# Mutating an antibody Fv against a thioredoxin-like protein

The target was a thioredoxin-like fold domain-containing protein from Gammaproteobacteria.

Target sequence: MAFITMVKKLGRDGQPCAKCRDVEARMRREGLFEQIDRVVVAQEGDLDSEGMRLAQIYQVERAPFFLVADSNGDVQIYTVYFKLLREVLRPAETKRSIPPGPLFNPSLVN

Starting Fv: VH: EVQLVESGAEVKKPGSSVKVSCMASGGTFSDSAFSWVRQAPGQGLEWMGGINLLYGRKNYAQKFQGRVTITADASTSTVYMELSSLRSEDTAVYYCARGRSDTQFVNGSNPMDVWGQGTTVTVSS VL: QSALTQPASLSGSPGQSITISCSGSSSNIGAYEFVSWYQQHPGKAPKLIIYDVSKRPSGVSDRLSGSKSGTTASLTISGLQAEDEADYYCSSYASKEGRVFGGGTKLTVL

Predicted structure:
Amino acid sequence: MAFITMVKKLGRDGQPCAKCRDVEARMRREGLFEQIDRVVVAQEGDLDSEGMRLAQIYQVERAPFFLVADSNGDVQIYTVYFKLLREVLRPAETKRSIPPGPLFNPSLVN
Amino acid sequence: EVQLVESGAEVKKPGSSVKVSCMASGGTFSDSAFSWVRQAPGQGLEWMGGINLLYGRKNYAQKFQGRVTITADASTSTVYMELSSLRSEDTAVYYCARGRSDTQFVNGSNPMDVWGQGTTVTVSS
Amino acid sequence: QSALTQPASLSGSPGQSITISCSGSSSNIGAYEFVSWYQQHPGKAPKLIIYDVSKRPSGVSDRLSGSKSGTTASLTISGLQAEDEADYYCSSYASKEGRVFGGGTKLTVL
């Protein structure tokens, strides 16, 4: 059974980034958020926040991103929601090609 | 500044129910997770369940599934734990605890950094 | 009947270091990096002293440190002092049970 951590970026105003909100809203609408085990914050301006440390460790510049740990402790990083959906959340239902949706926005780069 | 205050001691008969309250002051109640942990006399700590108010999710330890209900009232900043079908083995101190905000387990199983004073529940005939 | 096994008691002299073990399984400590330790003085509520294996909450002495290896977690207290005399409980995330606790260790400082 996989253990799924979602890393969200919060701006200095304490609000989640726009992409973080969009991805979470889509997961909730589709009944998929219950598969998320843990949510960790990457606080803008705080490099010691756990989300920022995880981004540094795994060399991730985008939010939200997901850490998927298997029973052996091996961790896969997902920065693209469609790939997470296809490979983890709905592997049997999404094996066919699915076009990128509005939720698919790699905005952390910049 | 965050403080949890639990309701007073209770003496209950077997087969009845108890509802313990936990009023939170300080911090942001609706963004918090809470757990209930009990400790029978001379015994260790036992996790009963948790609620994550930010994500609207609950989890109960399998031992208590079907007997425990955790609820919250944001208007009074109060979390409740109700335990039904009480037995003498349910005699314990019942603690509420607030989970750390910097790590959010969606099911409410956050590490518990603020604790109430404990509520003694005695179940005897 | 604790899912995590701790020695029932340990003792040490002032100034010594001691280590309290917490043995779990591949379904809790072995699977996750989410071990916490709690200190409880007689008649008092527990206090969180370590979370996420090795992190200390603000205000907790750096004499206390945590680690894990495989399915065993450890709490080390260096420079033992009289106020360290207490009961110590480990806890771990365990998805089927939520959280599980060890049976506790009574630490005596002689």

The site centred on the target strand from Arg38 to Val41, flanked by Phe3, Ile36, Asp37 and the helical residues Arg28, Phe33, Glu34 and Glu50. The heavy-chain CDR-H3 loop lay along this strand, while light-chain aromatics gathered around Phe3.

All structures and effects on binding were predicted by a model, not measured. Each chain is numbered sequentially, and "the baseline" means the best design so far.

## Round 1: heavy-chain Y55L and T103S

In CDR-H2, Tyr55 rested against target Phe33 and Val39; in CDR-H3, Thr103 hydrogen-bonded to target Arg38. The pair ranked lower than the start. Leu55 kept both contacts and added a backbone hydrogen bond to Arg28, but Ser103 only grazed Arg38, a possible cost.

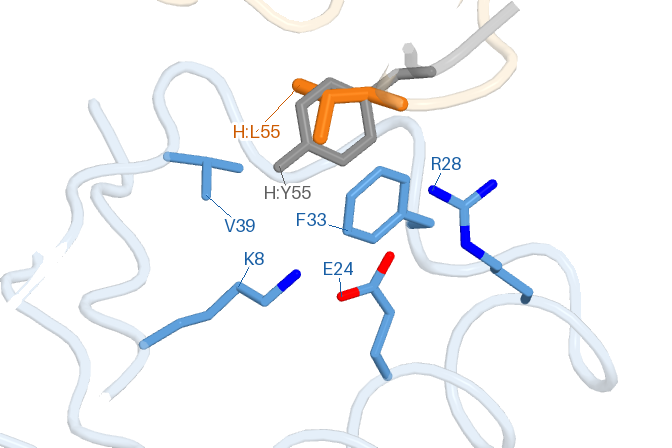
Heavy-chain Y55L near target Arg28, Phe33 and Val39, with the old side chain gray, the new one orange and target residues blue. These views use one predicted model apiece and draw its polar contacts as dashes; the discussion ignores those that don't recur across predictions.

## Round 2: heavy-chain Y55H and F105R, light-chain Y93A

Besides Tyr55, this round replaced Phe105, which touched target Phe3 and Arg38, and Tyr93, which also touched Phe3. The variant came out far behind in the prediction. It had no reliable placement, perhaps because Phe3 lost two aromatic partners and a positive charge arrived beside Arg38.

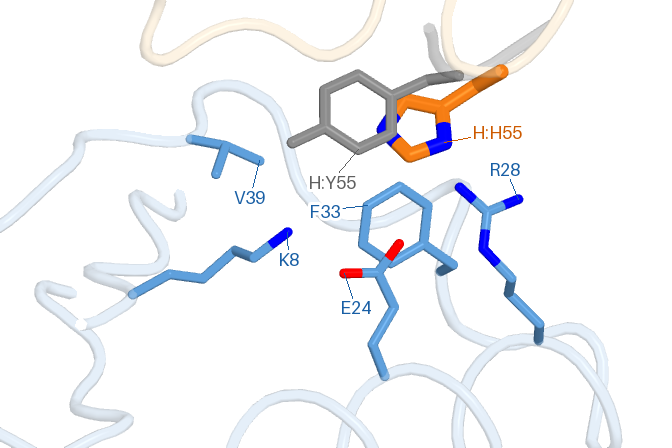
Heavy-chain Y55H, overlaid on the earlier pose, near target Phe33 and Val39.

## Round 3: heavy-chain Y55D and Q104M

Tyr55 covered target Phe33 and Val39, and Gln104 paired with Val39 backbone to backbone. These mutations were predicted to destabilize the complex greatly. The binding geometry became uncertain; a carboxylate probably suited that hydrophobic patch poorly.

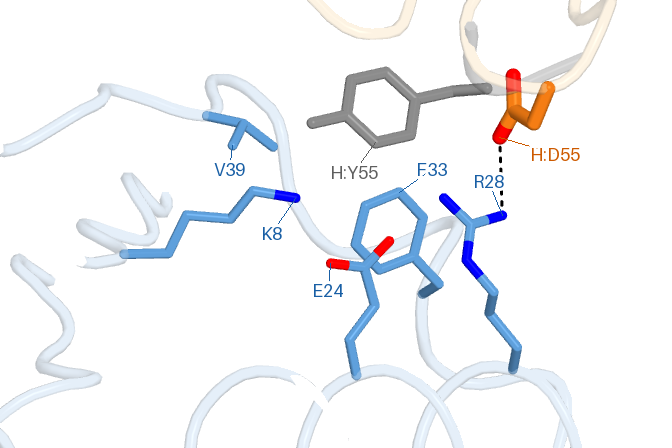
Heavy-chain Y55D near target Arg28, Phe33 and Val39.

## Round 4: heavy-chain S101P, light-chain E33P

Neither Ser101 in CDR-H3 nor Glu33 in CDR-L1 touched the target consistently. The variant ranked higher and became the baseline. The prolines made no steady contacts either, so any explanation is indirect: proline restricts the backbone and may have steadied the loops.

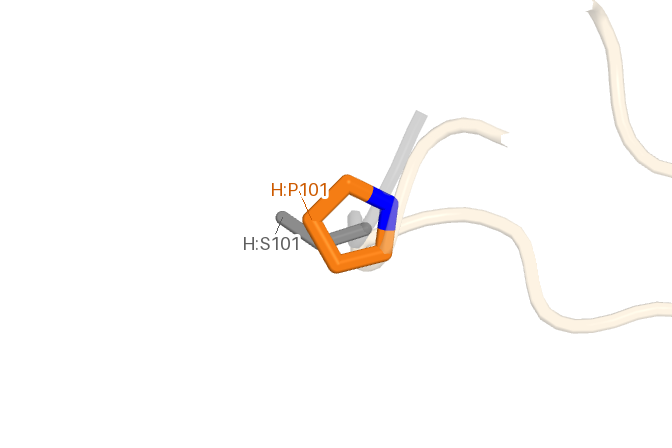
Heavy-chain S101P, with no target residue close enough to draw.

## Round 5: heavy-chain Y55L and P111E

Tyr55 lay against target Phe33 and Val39, whereas Pro111 in CDR-H3 had no regular partner. The prediction put this pair far behind. Leu55 preserved both contacts and Glu111 made none, leaving the drop unexplained.

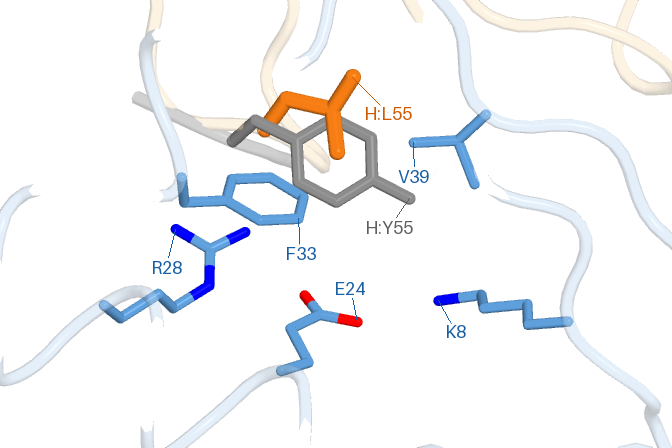
Heavy-chain Y55L beside target Phe33 and Val39.

## Round 6: heavy-chain Y55L, light-chain S95I

The same replacement on the Phe33 and Val39 patch accompanied a mutation of Ser95, a CDR-L3 residue without steady target contact. This design ranked much lower. The model could not place it reliably, and neither mutation could be singled out.

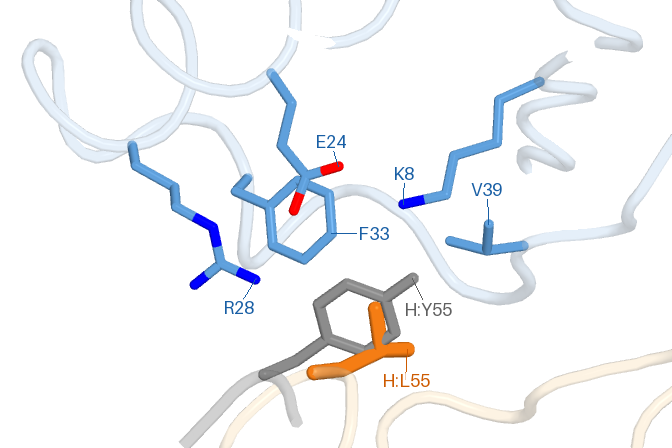
Heavy-chain Y55L with target Lys8, Glu24, Arg28, Phe33 and Val39.

## Round 7: heavy-chain L54D and F105Y

Leu54 brushed target Arg28, and Phe105 sat against Phe3 and Arg38. A large destabilization was predicted. No dependable pose emerged; the added hydroxyl may have fitted badly, or Asp54 may have disturbed CDR-H2.

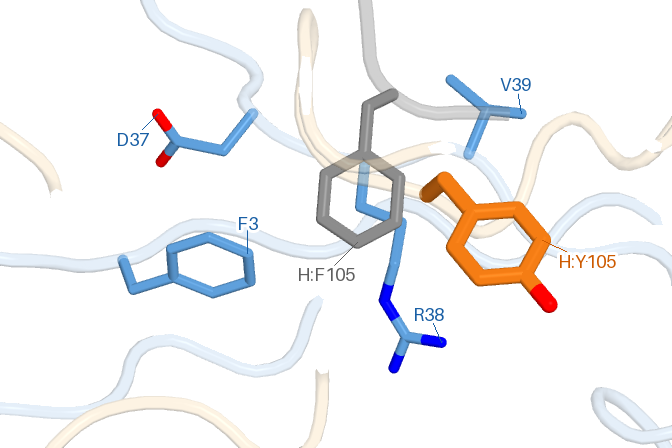
Heavy-chain F105Y, overlaid on the earlier pose, near target Phe3 and Arg38.

## Round 8: heavy-chain R57W and T103E

Arg57 leaned on target Glu34, while Thr103 now only grazed Arg38. The variant fell far behind in the prediction. Trp57 still touched Glu34, and Glu103 even formed a salt bridge with Arg38. Losing the positive charge beside Glu34 may have outweighed that gain.

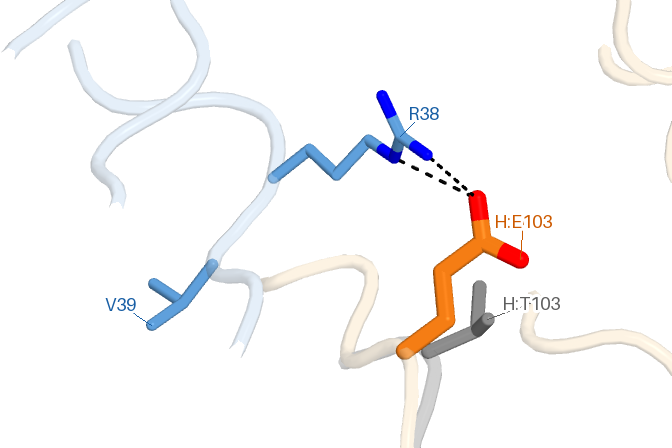
Heavy-chain T103E beside target Arg38 and Val39.

## Round 9: heavy-chain L54A and V106A

Leu54 lightly touched target Arg28; Val106 nestled against Phe33, Ile36 and Asp37, sharing a backbone hydrogen bond with the last. The double alanine ranked lower. Ala54 still brushed Arg28 and Ala106 held Asp37, but the Phe33 and Ile36 contacts vanished, suggesting that hydrophobic bulk mattered there.

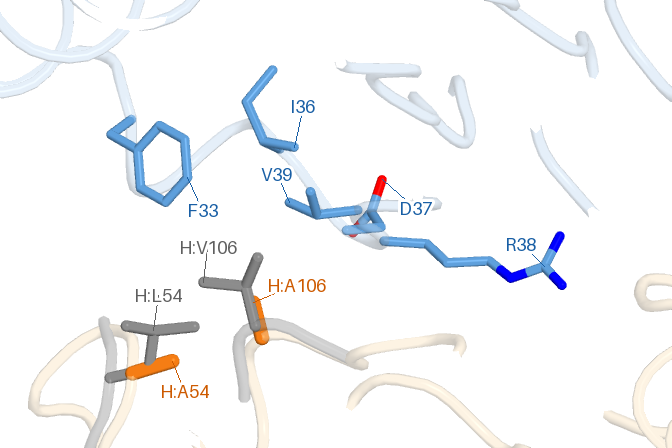
Heavy-chain V106A and L54A with target Phe33, Ile36 and Asp37.

## Round 10: heavy-chain Y55Q, light-chain F34V

Tyr55 contacted target Phe33 and Val39, and Phe34 in CDR-L1 spanned Phe3 and Arg38. Replacing both was predicted to be strongly destabilizing. The pose became unreliable, plausibly because two separate patches lost their aromatic cover.

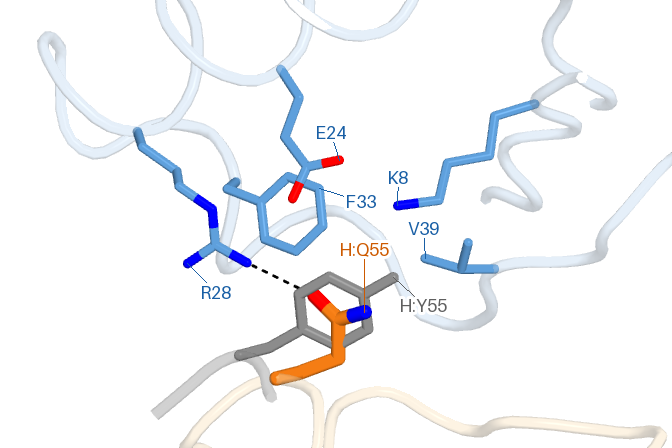
Heavy-chain Y55Q near target Phe33 and Val39.

## Round 11: heavy-chain D31S, Y55L and P111E

Asp31 in CDR-H1 and Pro111 lacked steady contacts, and Tyr55 still covered target Phe33 and Val39. The trio came out ahead in the prediction and became the baseline.

Leu55 lost Phe33, kept Val39 and gained a backbone hydrogen bond to Arg28. Heavy-chain Arg57 formed a salt bridge with target Glu34, and heavy-chain Asp102 hydrogen-bonded to the backbones of Val41 and Glu50. Only D31S separated this design from round 5, so it made the difference in this background. Ser31, like Glu111, had no steady contact; removing a negative charge may have let the loops settle differently.

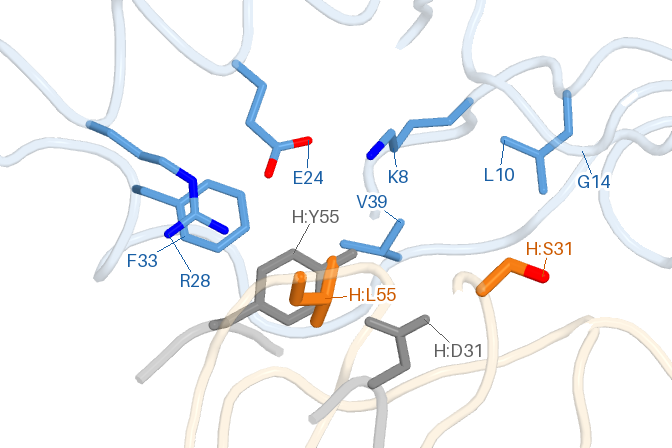
Heavy-chain Y55L and D31S with target Lys8, Leu10, Arg28 and Val39.

## Round 12: heavy-chain L55F, P101F and D102F

Leu55 engaged target Arg28 and Val39, Pro101 skimmed Val41, and Asp102 bonded to Val41 and Glu50. With three phenylalanines, the design ranked far lower. Its placement was uncertain, possibly because the rings crowded out the close backbone pairing.

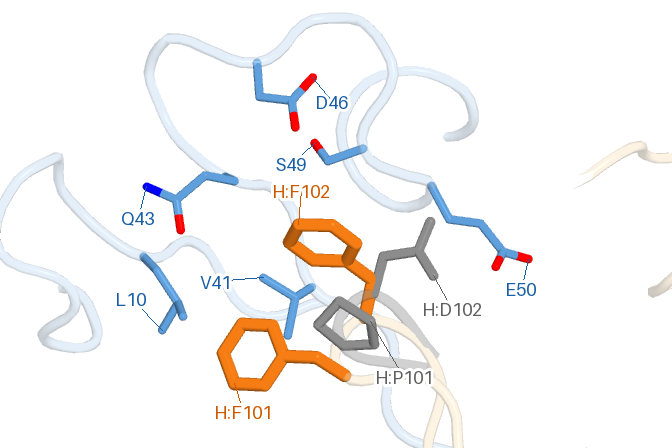
Heavy-chain D102F and P101F near target Val41, Ser49 and Glu50.

## Round 13: heavy-chain L54I and F105L

Leu54 now brushed target Lys8 and Val41, and Phe105 lay on Arg38. The prediction left this pair far behind. No trustworthy pose was found; leucine may have lacked the flat face that an aromatic ring offers arginine.

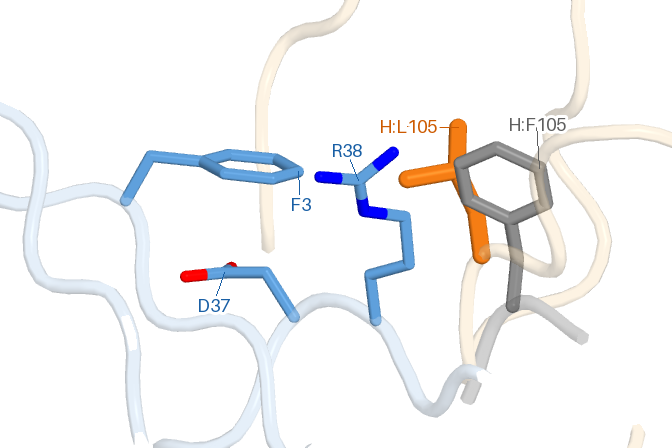
Heavy-chain F105L near target Phe3, Asp37 and Arg38.

## Round 14: heavy-chain V106M, light-chain F34E

Val106 touched target Phe33, Ile36 and Asp37, and Phe34 touched Phe3 and Arg38. The complex was predicted to be much less stable. Met106 retained valine's contacts, whereas Glu34 on the light chain made no steady ones, making the lost ring the likelier cause. Heavy-chain Leu55 also lost its bond to Arg28.

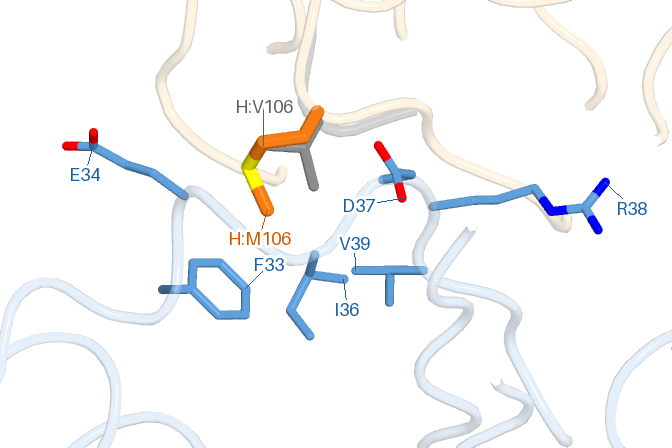
Heavy-chain V106M beside target Phe33, Ile36 and Asp37.

## Round 15: heavy-chain N52S and T103A

Asn52 in CDR-H2 had no steady partner, and Thr103 pressed against target Arg38. This pair ranked higher and became the baseline. Ser52 made no regular contact, and Ala103 just skimmed Arg38, Val39 and Val40. Heavy-chain Arg100 gained a salt bridge with Glu50, despite approaching Arg38, and Phe105 regained Phe3. Smaller side chains may have eased the fit, though neither mutation was tested alone.

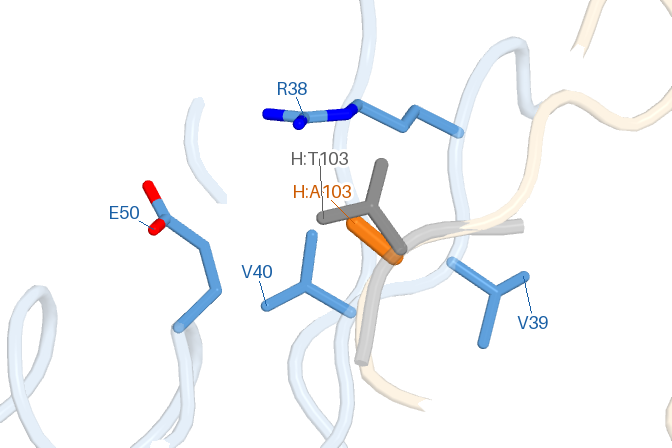
Heavy-chain T103A near target Arg38, Val39, Val40 and Glu50.

## What the predictions favor

The best design came from round 15 and ranked far above the start, with a confidently modelled interface. It carried heavy-chain D31S, N52S, Y55L, S101P, T103A and P111E, plus light-chain E33P.

Final Fv: VH: EVQLVESGAEVKKPGSSVKVSCMASGGTFSSSAFSWVRQAPGQGLEWMGGISLLLGRKNYAQKFQGRVTITADASTSTVYMELSSLRSEDTAVYYCARGRPDAQFVNGSNEMDVWGQGTTVTVSS VL: QSALTQPASLSGSPGQSITISCSGSSSNIGAYPFVSWYQQHPGKAPKLIIYDVSKRPSGVSDRLSGSKSGTTASLTISGLQAEDEADYYCSSYASKEGRVFGGGTKLTVL

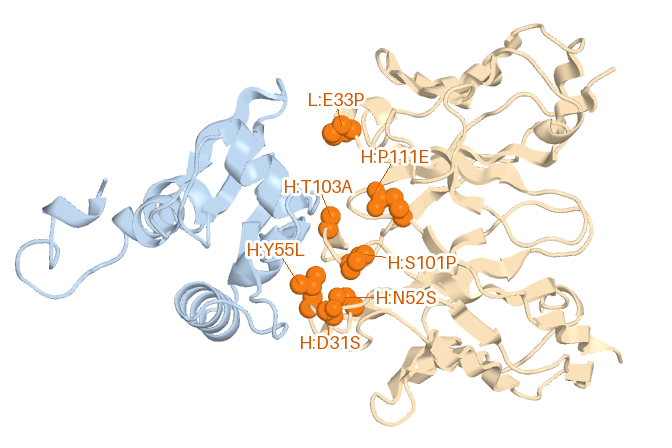
The final complex, with the target pale blue, the binder pale orange and side chains differing from the start as orange spheres.

The predictions favored a CDR-H3 that paired with the target backbone: heavy-chain Asp102, Gln104 and Val106 met Val41, Val39 and Asp37, respectively. On the heavy chain, position 106 seemed to need enough hydrophobic bulk to reach target Phe33 and Ile36. Alanine suited position 103, while leucine at 55 was favored only in the presence of D31S.

Around target Phe3, the model preferred aromatics: heavy-chain Phe105 and light-chain Tyr32, Phe34 and Tyr93. Salt bridges completed the interface, joining light-chain Asp52 to target Arg38, and heavy-chain Arg100 and light-chain Lys55 to target Glu50.

Since mutations always came in groups, the cautions are tentative. The predictions argued against replacing heavy-chain Phe105 or light-chain Phe34, putting polar residues at heavy-chain 55, or crowding heavy-chain 101 and 102 with rings.